# Side-chain requirements of an antibody Fv designed against ribosomal protein S12

A histidine at the end of a helix marks the centre of the site on the target, 40S ribosomal protein S12 from flowering plants (Mesangiospermae). The helix presents basic and nonpolar side chains, and an acidic loop lies alongside it. The binder is an antibody Fv. All structures here are models, and the binding effects estimated from them have not been tested by experiment.

Target sequence: MSGEEQPVAVETPAPAPALGEPMDIMTALQLVLRKSLAHGGLARGLHEGAKVIEKHAAQLCVLAEDCNQPDYVKLVKALCADHNVNLISVPSAKTLGEWAGLCKIDSEGKARKVVGCSCVVVKDYGEETEGLHIVQEYVKSH

Starting Fv: VH: QVQLVQSGAEVKKPGASVKVSCKASGYNFTKYFIHWVRQAPGQGLEWMGYIRPKKDNTKYNEKFRGKATMTSDTSASTAYMELSSLRSDDTAVYYCARESDANIGLAYWGQGTTVTVSS VL: DIVMTQSPSTLSASVGDRVTITCKASQDIIFSVAWYQQKPGKAPKLLISDAKSLQSGVPSRFSGSGSGTEFTLTISSLQPDDFATYFCQQAFEPPWTFGQGTKLEIK

Modelled complex:
């Protein structure tokens, strides 16, 4: 379920979503990941994510599309399918890293440097927000 | 219209326990965490933890694990925090609070409950 | 635990002044900062979320800025109602932690 699900462009660093406006899926996903991070609900990276999926504790898997490792992508997708874990793709590991809180300030105190992340698994969404409902509807229909 | 109303002030002796209540109204109680924050006299704010009212998802600041027990009663839309084995340094104002709908931050606060522990 | 360090601890200012309060995080927390105002005997009031987002009903003279590890609350023209204690707070990851507070006093 890729291709037609291209995410909206996300600035670096990622801005807070606007309140009170209709929310697209990529903005909703960003909010969901930020709330989950604030509640300690993210596993970041394949190794930690795989452990969460195998223990039946995963609620969502988010995968970066620019992972140029077909075997890696296939493995993650198979793991999600075997454990009935919903999967959403985002365009880049840089974007996913930003949303998952993997940012660094360079040594000069300027411009953030984002550590890329190919896979993020949600263990706990935190709160049941409008963003979460949008994400849940998206994964059911795609 | 979101409102959090807490139980009244308590004076306790060392070794006793106290249970503070936080009655919520104006929103769907089971969809949001209730946070507990304390403020000792003349001090800053300390996050104690939160509970999702369905009782299956609590998180404690490790500093208060074993001291504080958070529970809820969904039929009464009320969260509770019990402090056990009270000592004088547990004297503080205890707040309940709820997160903002879309943003990070505690947007809604109870009025606070003063707990005084003195011999 | 993420430590939030505020400066100054106390600030004396006059009505009409521009004041700035700084908060430093012990690690990169992106935008995950909230600012609160607290008056004696009252609960904290959320002013700003996500470093820059002004809460509904908060006067536009309040603004927030910063990202990463350093954050600033600014009051552009101090009013009598603004004399209070201000706290920053990170909500990047548990345990959520507050700065020690900045007391803003009338000069």
């Amino acid at each position: 379920m890729s291709g037609e699900e291209q995410p909206v462009a996300v600035e670096t660093p990622a801005p807070a979503p606007a309140l009170g406006e209709p929310m697209d899926i990529m903005t909703a996903l960003q909010l969901v990941l930020r709330k989950s991070l604030a509640h300690g609900g993210l596993a970041r990276g394949l190794h930690e994510g795989a452990k969460v999926i195998e223990k039946h504790a995963a609620q969502l898997c988010v995968l970066a599309e620019d992972c140029n490792q077909p075997d890696y992508v296939k493995l993650v997708k198979a793991l999600c399918a075997d454990h009935n874990v919903n999967l959403i793709s985002v365009p880049s590991a840089k974007t996913l890293g930003e949303w998952a809180g993997l940012c660094k300030i360079d040594s000069e105190g300027k411009a953030r440097k984002v550590v890329g992340c190919s896979c993020v698994v949600v263990k706990d969404y935190g709160e049941e927000t409008e963003g979460l409902h949008i994400v849940q509807e998206y994964v059911k229909s795609h | 219209q979101v409102q959090l109303v807490q139980s009244g002030a308590e004076v306790k002796k060392p070794g006793a326990s106290v249970k503070v209540s936080c009655k919520a109204s104006g929103y769907n109680f089971t969809k949001y965490f209730i946070h507990w924050v304390r403020q000792a006299p003349g001090q800053g704010l300390e996050w104690m933890g939160y509970i999702r009212p369905k009782k299956d998802n609590t998180k404690y600041n490790e500093k208060f694990r074993g001291k504080a027990t958070m529970t809820s009663d969904t039929s009464a839309s009320t969260a509770y925090m019990e402090l056990s084995s009270l000592r004088s340094d547990d004297t503080a104002v205890y707040y309940c609070a709820r997160e903002s709908d879309a943003n990070i931050g505690l947007a809604y606060w109870g009025q606070g409950t003063t707990v005084t522990v003195s011999s | 635990d993420i430590v939030m360090t505020q400066s100054p601890s106390t600030l004396s200012a006059s009505v009409g002044d521009r004041v700035t309060i700084t908060c430093k995080a012990s690690q990169d927390i992106i935008f995950s900062v909230a600012w609160y105002q607290q008056k004696p005997g009252k609960a904290p009031k959320l002013l700003i979320s996500d470093a820059k987002s002004l809460q509904s009903g908060v006067p536009s003279r309040f603004s927030g800025s910063g990202s990463g590890t350093e954050f600033t609350l600014t009051i552009s023209s101090l009013q009598p109602d603004d004399f209070a204690t201000y706290f920053c707070q990170q909500a990047f990851e548990p345990p959520w932690t507050f700065g020690q507070g900045t007391k803003l006093e009338i000069k």

Numbering is sequential along each chain. Binder residues are labelled heavy or light, and all others belong to the target. Initially, heavy Phe33, Tyr50 and Glu99 surround the histidine, His39, and the heavy chain also covers the acidic loop from Asp124 to Thr129. The light chain meets Arg34, Leu37 and Ala38 on the helix. Each variant is built on and compared with the best design so far, called the reference.

## 1. Heavy Y32E + heavy D101W

Heavy Y32E + heavy D101W underperforms the starting design in silico. In the reference, heavy Tyr32 of CDR-H1 rests against Glu127, while heavy Asp101 of CDR-H3 grazes Lys35 and Thr129. The variant cannot be placed reliably on the target. A glutamate beside the acidic loop may be repelled, but its effect cannot be separated from that of the bulky tryptophan.

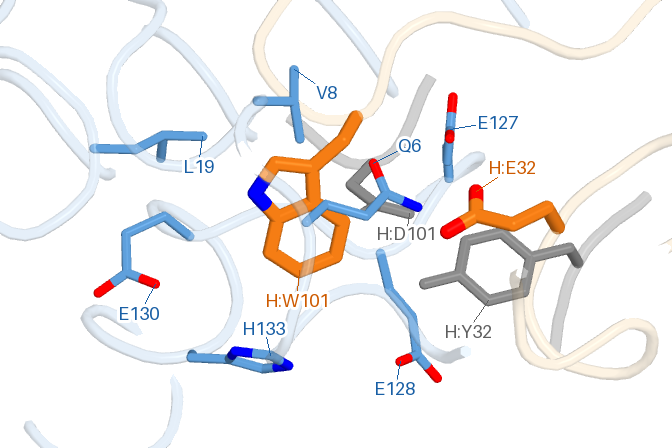
Heavy Y32E + heavy D101W with target Glu127, Glu128 and Glu130, showing old side chains in gray, new ones in orange and target residues in blue. The close-ups each come from a single predicted structure, whose polar contacts are dashed; the text counts only contacts that most of the models share.

## 2. Heavy F33H + heavy E99Q + light E93I

Combining heavy F33H + heavy E99Q + light E93I gives a variant that underperforms, with no dependable binding geometry. Heavy Phe33 ordinarily lies against His39, Gly126 and Glu127, heavy Glu99 forms a salt bridge with Lys35, and light Glu93 only skims the helix. Losing the bridge's negative charge or making the ring more polar could each be responsible.

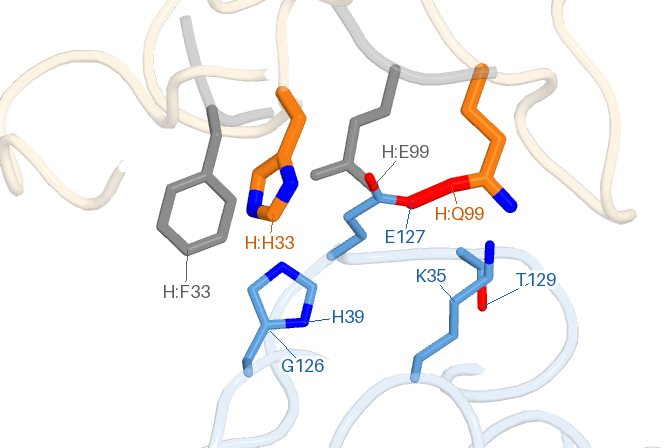
Heavy F33H + heavy E99Q with target Lys35, His39, Gly126 and Glu127.

## 3. Heavy E99D + light D28I + light F92S

Heavy E99D + light D28I + light F92S also underperforms, and its placement is uncertain. Aspartate keeps the charge of heavy Glu99 but may not reach Lys35 and His39. Serine removes the ring that light Phe92 lays against Leu37 and Gly101, while isoleucine replaces light Asp28 beside Cys103 and Ile105. No single mutation can be blamed.

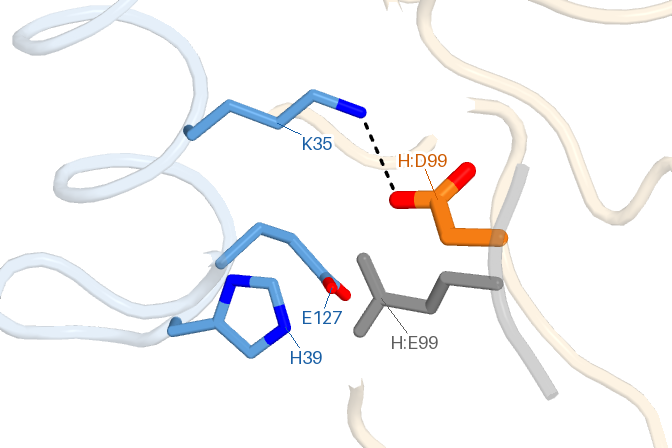
Heavy E99D with target Lys35, His39 and Glu127.

## 4. Light S32F

With light S32F alone, the design underperforms in silico. Light Ser32, in CDR-L1, makes only glancing contact with Arg34. A much larger side chain may be hard to accommodate among these neighbours, although the modelled complex is too uncertain to show it.

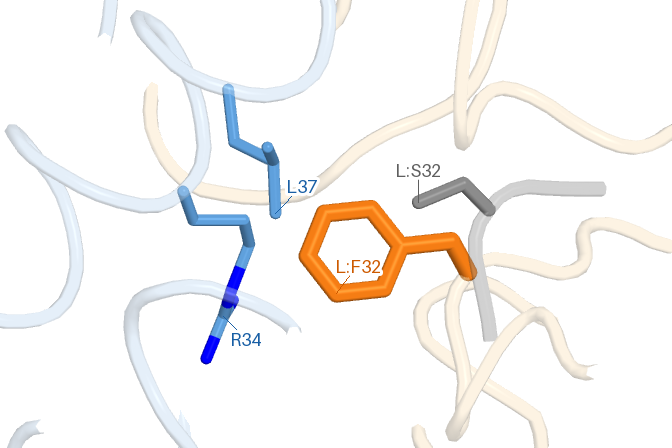
Light S32F with target Arg34 and Leu37.

## 5. Heavy E99K + light I30L

The reference outperforms heavy E99K + light I30L. No trustworthy arrangement emerges for the variant. Reversing the charge opposite Lys35 seems more disruptive than reshaping light Ile30 against Cys103, but this pairing cannot distinguish the effects.

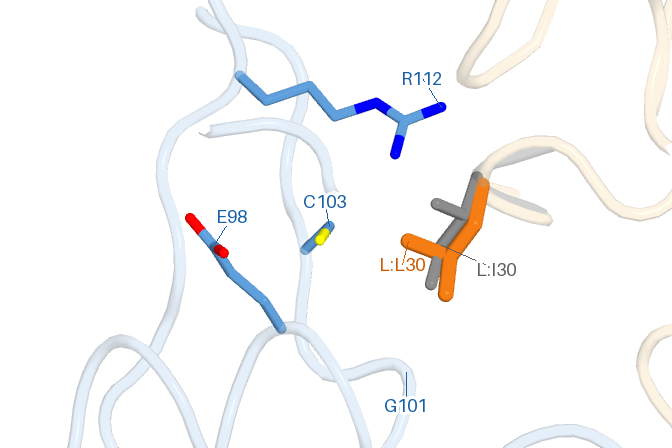
Light I30L, overlaid on the reference pose, with target Gly101, Cys103 and Arg112.

## 6. Heavy N103W

Heavy N103W performs on a par with the reference and is not retained. The hydrogen bond from this CDR-H3 position to Lys35 survives, as it uses the binder's backbone. Tryptophan adds contact with Leu31 and the stretch from Pro13 to Ala16, but hydrogen bonds from heavy Tyr50 to the His39 backbone and from heavy Asn57 to Asp124 disappear. Gains and losses may cancel.

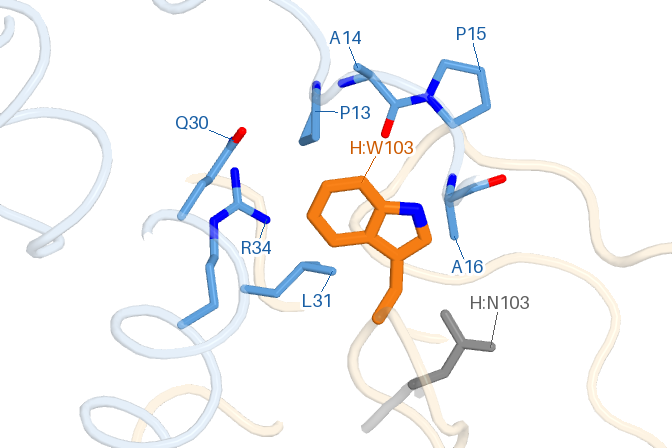
Heavy N103W with target Pro13 to Ala16 and Leu31.

## 7. Heavy E99K

On its own, heavy E99K underperforms, again without a reliable complex. The original CDR-H3 glutamate pairs with Lys35 and hydrogen-bonds to His39, yet sits near the like-charged Glu127. Lysine would relieve that repulsion while creating another with Lys35, so the result suggests that the partners on the helix matter more.

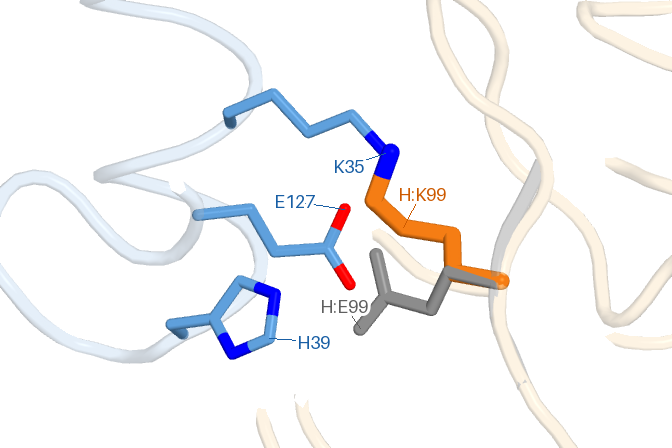
Heavy E99K, overlaid on the reference pose, with target Lys35, His39 and Glu127.

## 8. Heavy K59V + heavy D101S + light S53T

Heavy K59V + heavy D101S + light S53T roughly matches the reference, which stays in place. These positions are peripheral here. Heavy Val59 gives up a faint contact with His39, heavy Ser101 still brushes Thr129, and light residue 53 has no persistent partner in either form. The Fv shifts and loses the same hydrogen bonds as in variant 6, suggesting that they are dispensable.

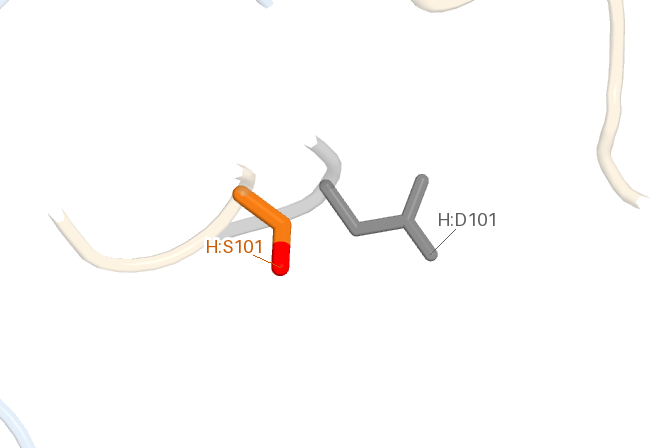
Heavy D101S, with no target residue near enough to be drawn.

## 9. Heavy K31R

Heavy K31R outperforms the starting design by a wide margin in silico and becomes the reference. Like lysine, this CDR-H1 arginine lies against Glu128, but the two backbones now share a hydrogen bond. Heavy Lys54 also gains a salt bridge to Glu128, while hydrogen bonds from heavy Arg52 to Gly126 and from heavy Asn57 to Asp124 lapse. Since the charge is unchanged, the benefit probably reflects better seating around Glu128.

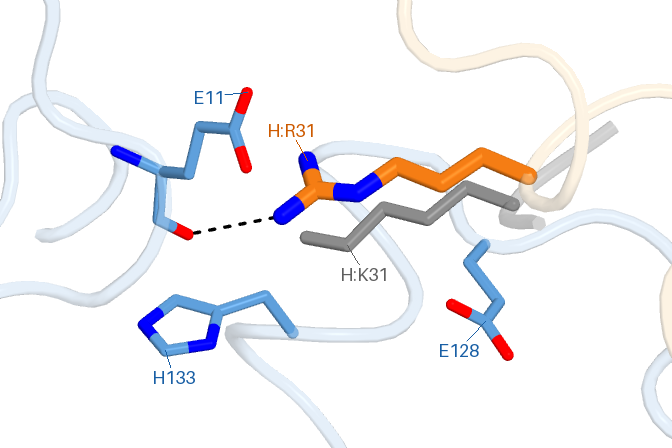
Heavy K31R with target Glu11, Glu128 and His133.

## 10. Light S32F

Introduced into the new reference, light S32F underperforms. The serine has no lasting target contact here, whereas phenylalanine settles against Arg34 and Leu37. However, light Phe31 loses its contact with Arg34, and heavy Asn103 its backbone hydrogen bond to Lys35. The adjacent rings may compete for the same stretch of helix.

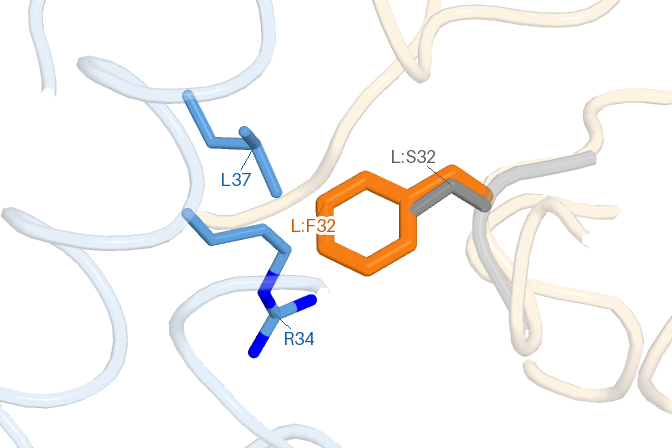
Light S32F with target Arg34 and Leu37.

## 11. Heavy I104L + light I30V

The pair heavy I104L + light I30V outperforms the reference and is carried forward. Heavy Leu104, in CDR-H3, touches Arg34, Lys35 and Ala38 just as isoleucine does. The smaller light Val30 keeps Gly101 and Cys103 but no longer reaches Arg112, and heavy Arg52 gains contact with Gly126. These small differences do not clearly explain the improvement.

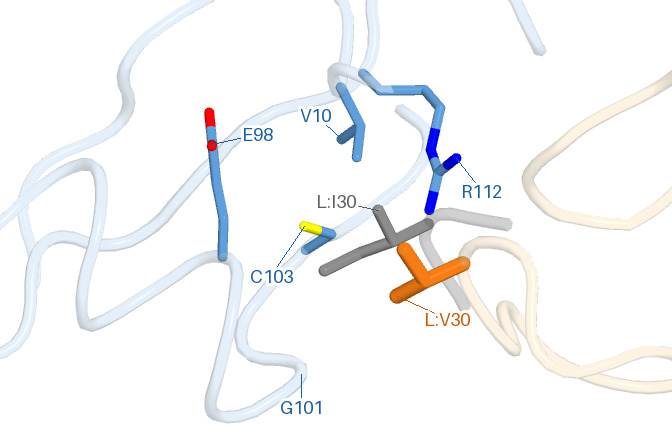
Light I30V with target Gly101, Cys103 and Arg112.

## 12. Light F31N + light A91I

Light F31N + light A91I underperforms in silico. Light Phe31 leans on Thr12, Pro13 and Arg34, and light Ala91 of CDR-L3 just reaches Ala38, but neither replacement holds a target contact. Heavy Asp101 also disengages from Thr129 and Glu130. Removing the ring without supplying another interaction is a plausible cost, though the larger isoleucine may contribute.

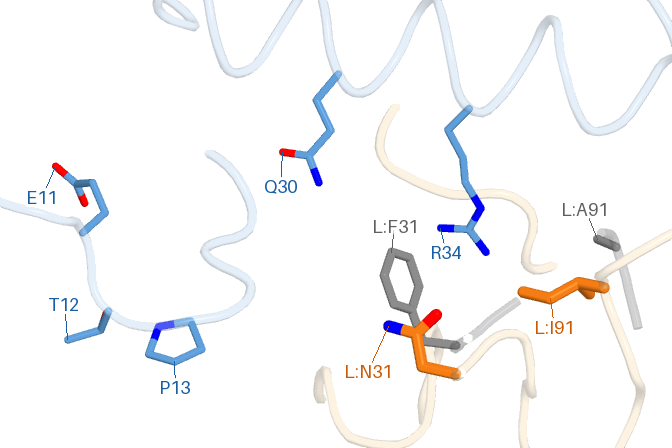
Light F31N + light A91I with target Thr12, Pro13 and Arg34.

## 13. Heavy Y32F + light S32F + light W96H

The variant carrying heavy Y32F + light S32F + light W96H underperforms. Heavy Phe32 preserves contact with Glu127 and Thr129, and light His96 keeps the hydrogen bond to the Ala38 backbone. Light Phe32 trades the hydrogen bond that serine now makes with Arg34 for packing against Arg34 and Leu37. Elsewhere, heavy Asp101 loses Thr129 and Glu130, and light Pro94 loses Ala38. Variants 4 and 10 make light S32F a suspect, without proving it responsible here.

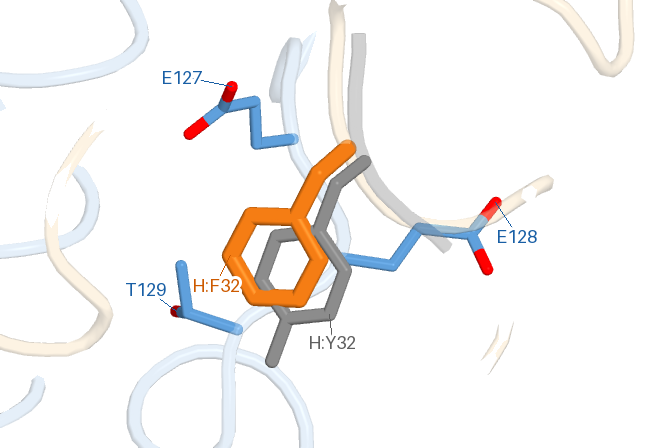
Heavy Y32F with target Glu127, Glu128 and Thr129.

## 14. Heavy K54F

Heavy K54F underperforms severely in silico. The CDR-H2 lysine forms a salt bridge with Glu128, whereas phenylalanine finds no stable partner. Heavy Arg52 switches to Glu128, abandoning Asp124 and Gly126, and light Phe31 loses Pro13. A new hydrogen bond from heavy Tyr50 to His39 evidently does not compensate. The acidic loop appears to need separate positive partners for Asp124 and Glu128.

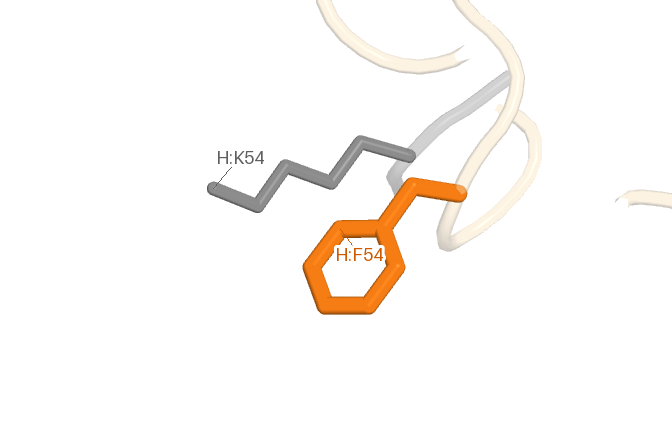
Heavy K54F, with the reference binder overlaid on the new pose and no target residue near enough to be drawn.

## 15. Heavy F33H + heavy K59H + heavy L104D

Heavy F33H + heavy K59H + heavy L104D underperforms by a large margin and yields no credible complex. Aspartate puts a charge where leucine fits against Arg34, Lys35 and Ala38, and shedding water there may be costly despite the basic neighbours. The phenyl ring against His39 is also replaced, as in variant 2. Either change could dominate, while heavy Lys59 has only marginal contact to lose.

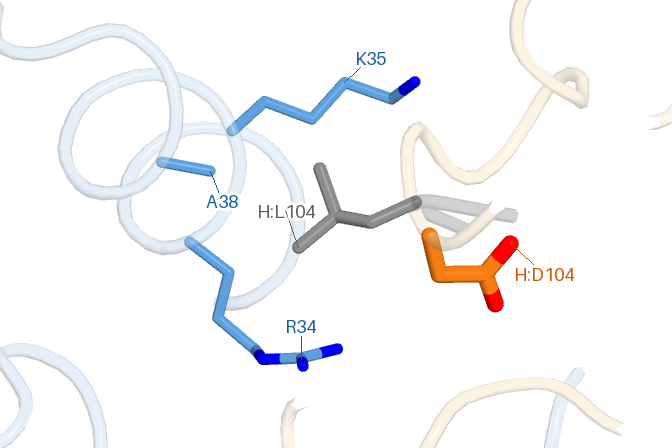
Heavy L104D, overlaid on the reference pose, with target Arg34, Lys35 and Ala38.

## 16. Heavy S100D + light F31D + light S32F

Heavy S100D + light F31D + light S32F outperforms the reference in silico and replaces it. Heavy Asp100 retains serine's backbone hydrogen bond to Lys35. Light Asp31 gives up the ring's contacts with Thr12 and Pro13 but forms a salt bridge with Arg34, and light Asp50 also leaves Pro13. Light Phe32 again exchanges a hydrogen bond for contact with Arg34 and Leu37. Every underperforming variant with this ring also has light Phe31, so a smaller, charged neighbour may be what accommodates it, although no mutation is isolated here.

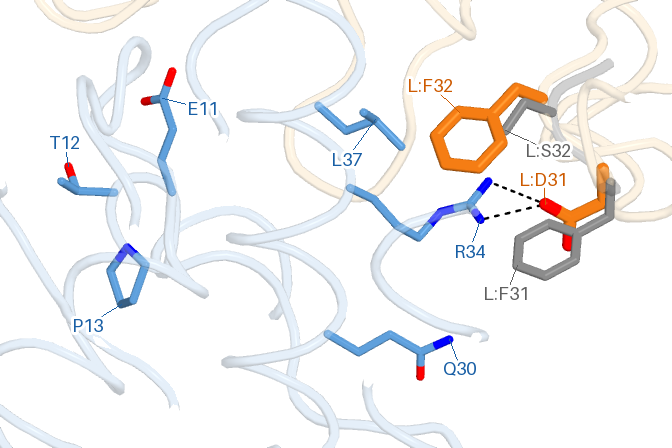
Light F31D + light S32F with target Thr12, Pro13, Arg34 and Leu37.

## The resulting design and the preferences of the site

Variant 16 is the best design overall. It carries heavy K31R + S100D + I104L and light I30V + F31D + S32F, far outperforms the starting Fv in silico, and has a confidently predicted interface.

Final Fv: VH: QVQLVQSGAEVKKPGASVKVSCKASGYNFTRYFIHWVRQAPGQGLEWMGYIRPKKDNTKYNEKFRGKATMTSDTSASTAYMELSSLRSDDTAVYYCAREDDANLGLAYWGQGTTVTVSS VL: DIVMTQSPSTLSASVGDRVTITCKASQDIVDFVAWYQQKPGKAPKLLISDAKSLQSGVPSRFSGSGSGTEFTLTISSLQPDDFATYFCQQAFEPPWTFGQGTKLEIK

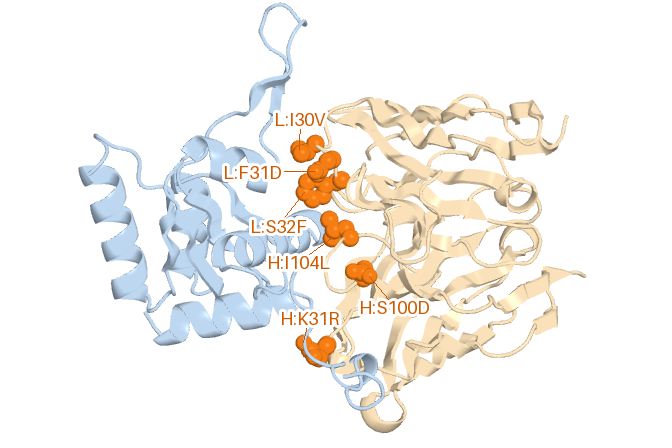
The whole final complex, with the target in pale blue, the binder in pale orange and side chains that differ from the start as orange spheres.

At the acidic loop, the predictions favor positive side chains: heavy Arg31 and Lys54 at Glu128, and heavy Arg52 at Asp124. Single mutations support the first two directly. At the centre, they favor heavy Glu99 against Lys35 and His39, flanked by the aromatic heavy Phe33 and Tyr50.

Along the helix, the favored pattern combines charge pairing with nonpolar contact, although the evidence comes from combined mutations and modelled contacts. Light Asp31 and Asp50 pair with Arg34, while heavy Leu104 and light Phe32, Phe92 and Trp96 cover the surface around Leu37 and Ala38.

The predictions discourage reversing the charge of heavy Glu99, replacing heavy Lys54 with a nonpolar ring, and placing phenylalanines at both light positions 31 and 32. More tentatively, they disfavor histidine at heavy position 33 and aspartate at heavy position 104. Extra contact alone, as with heavy Trp103, brings no predicted gain in binding.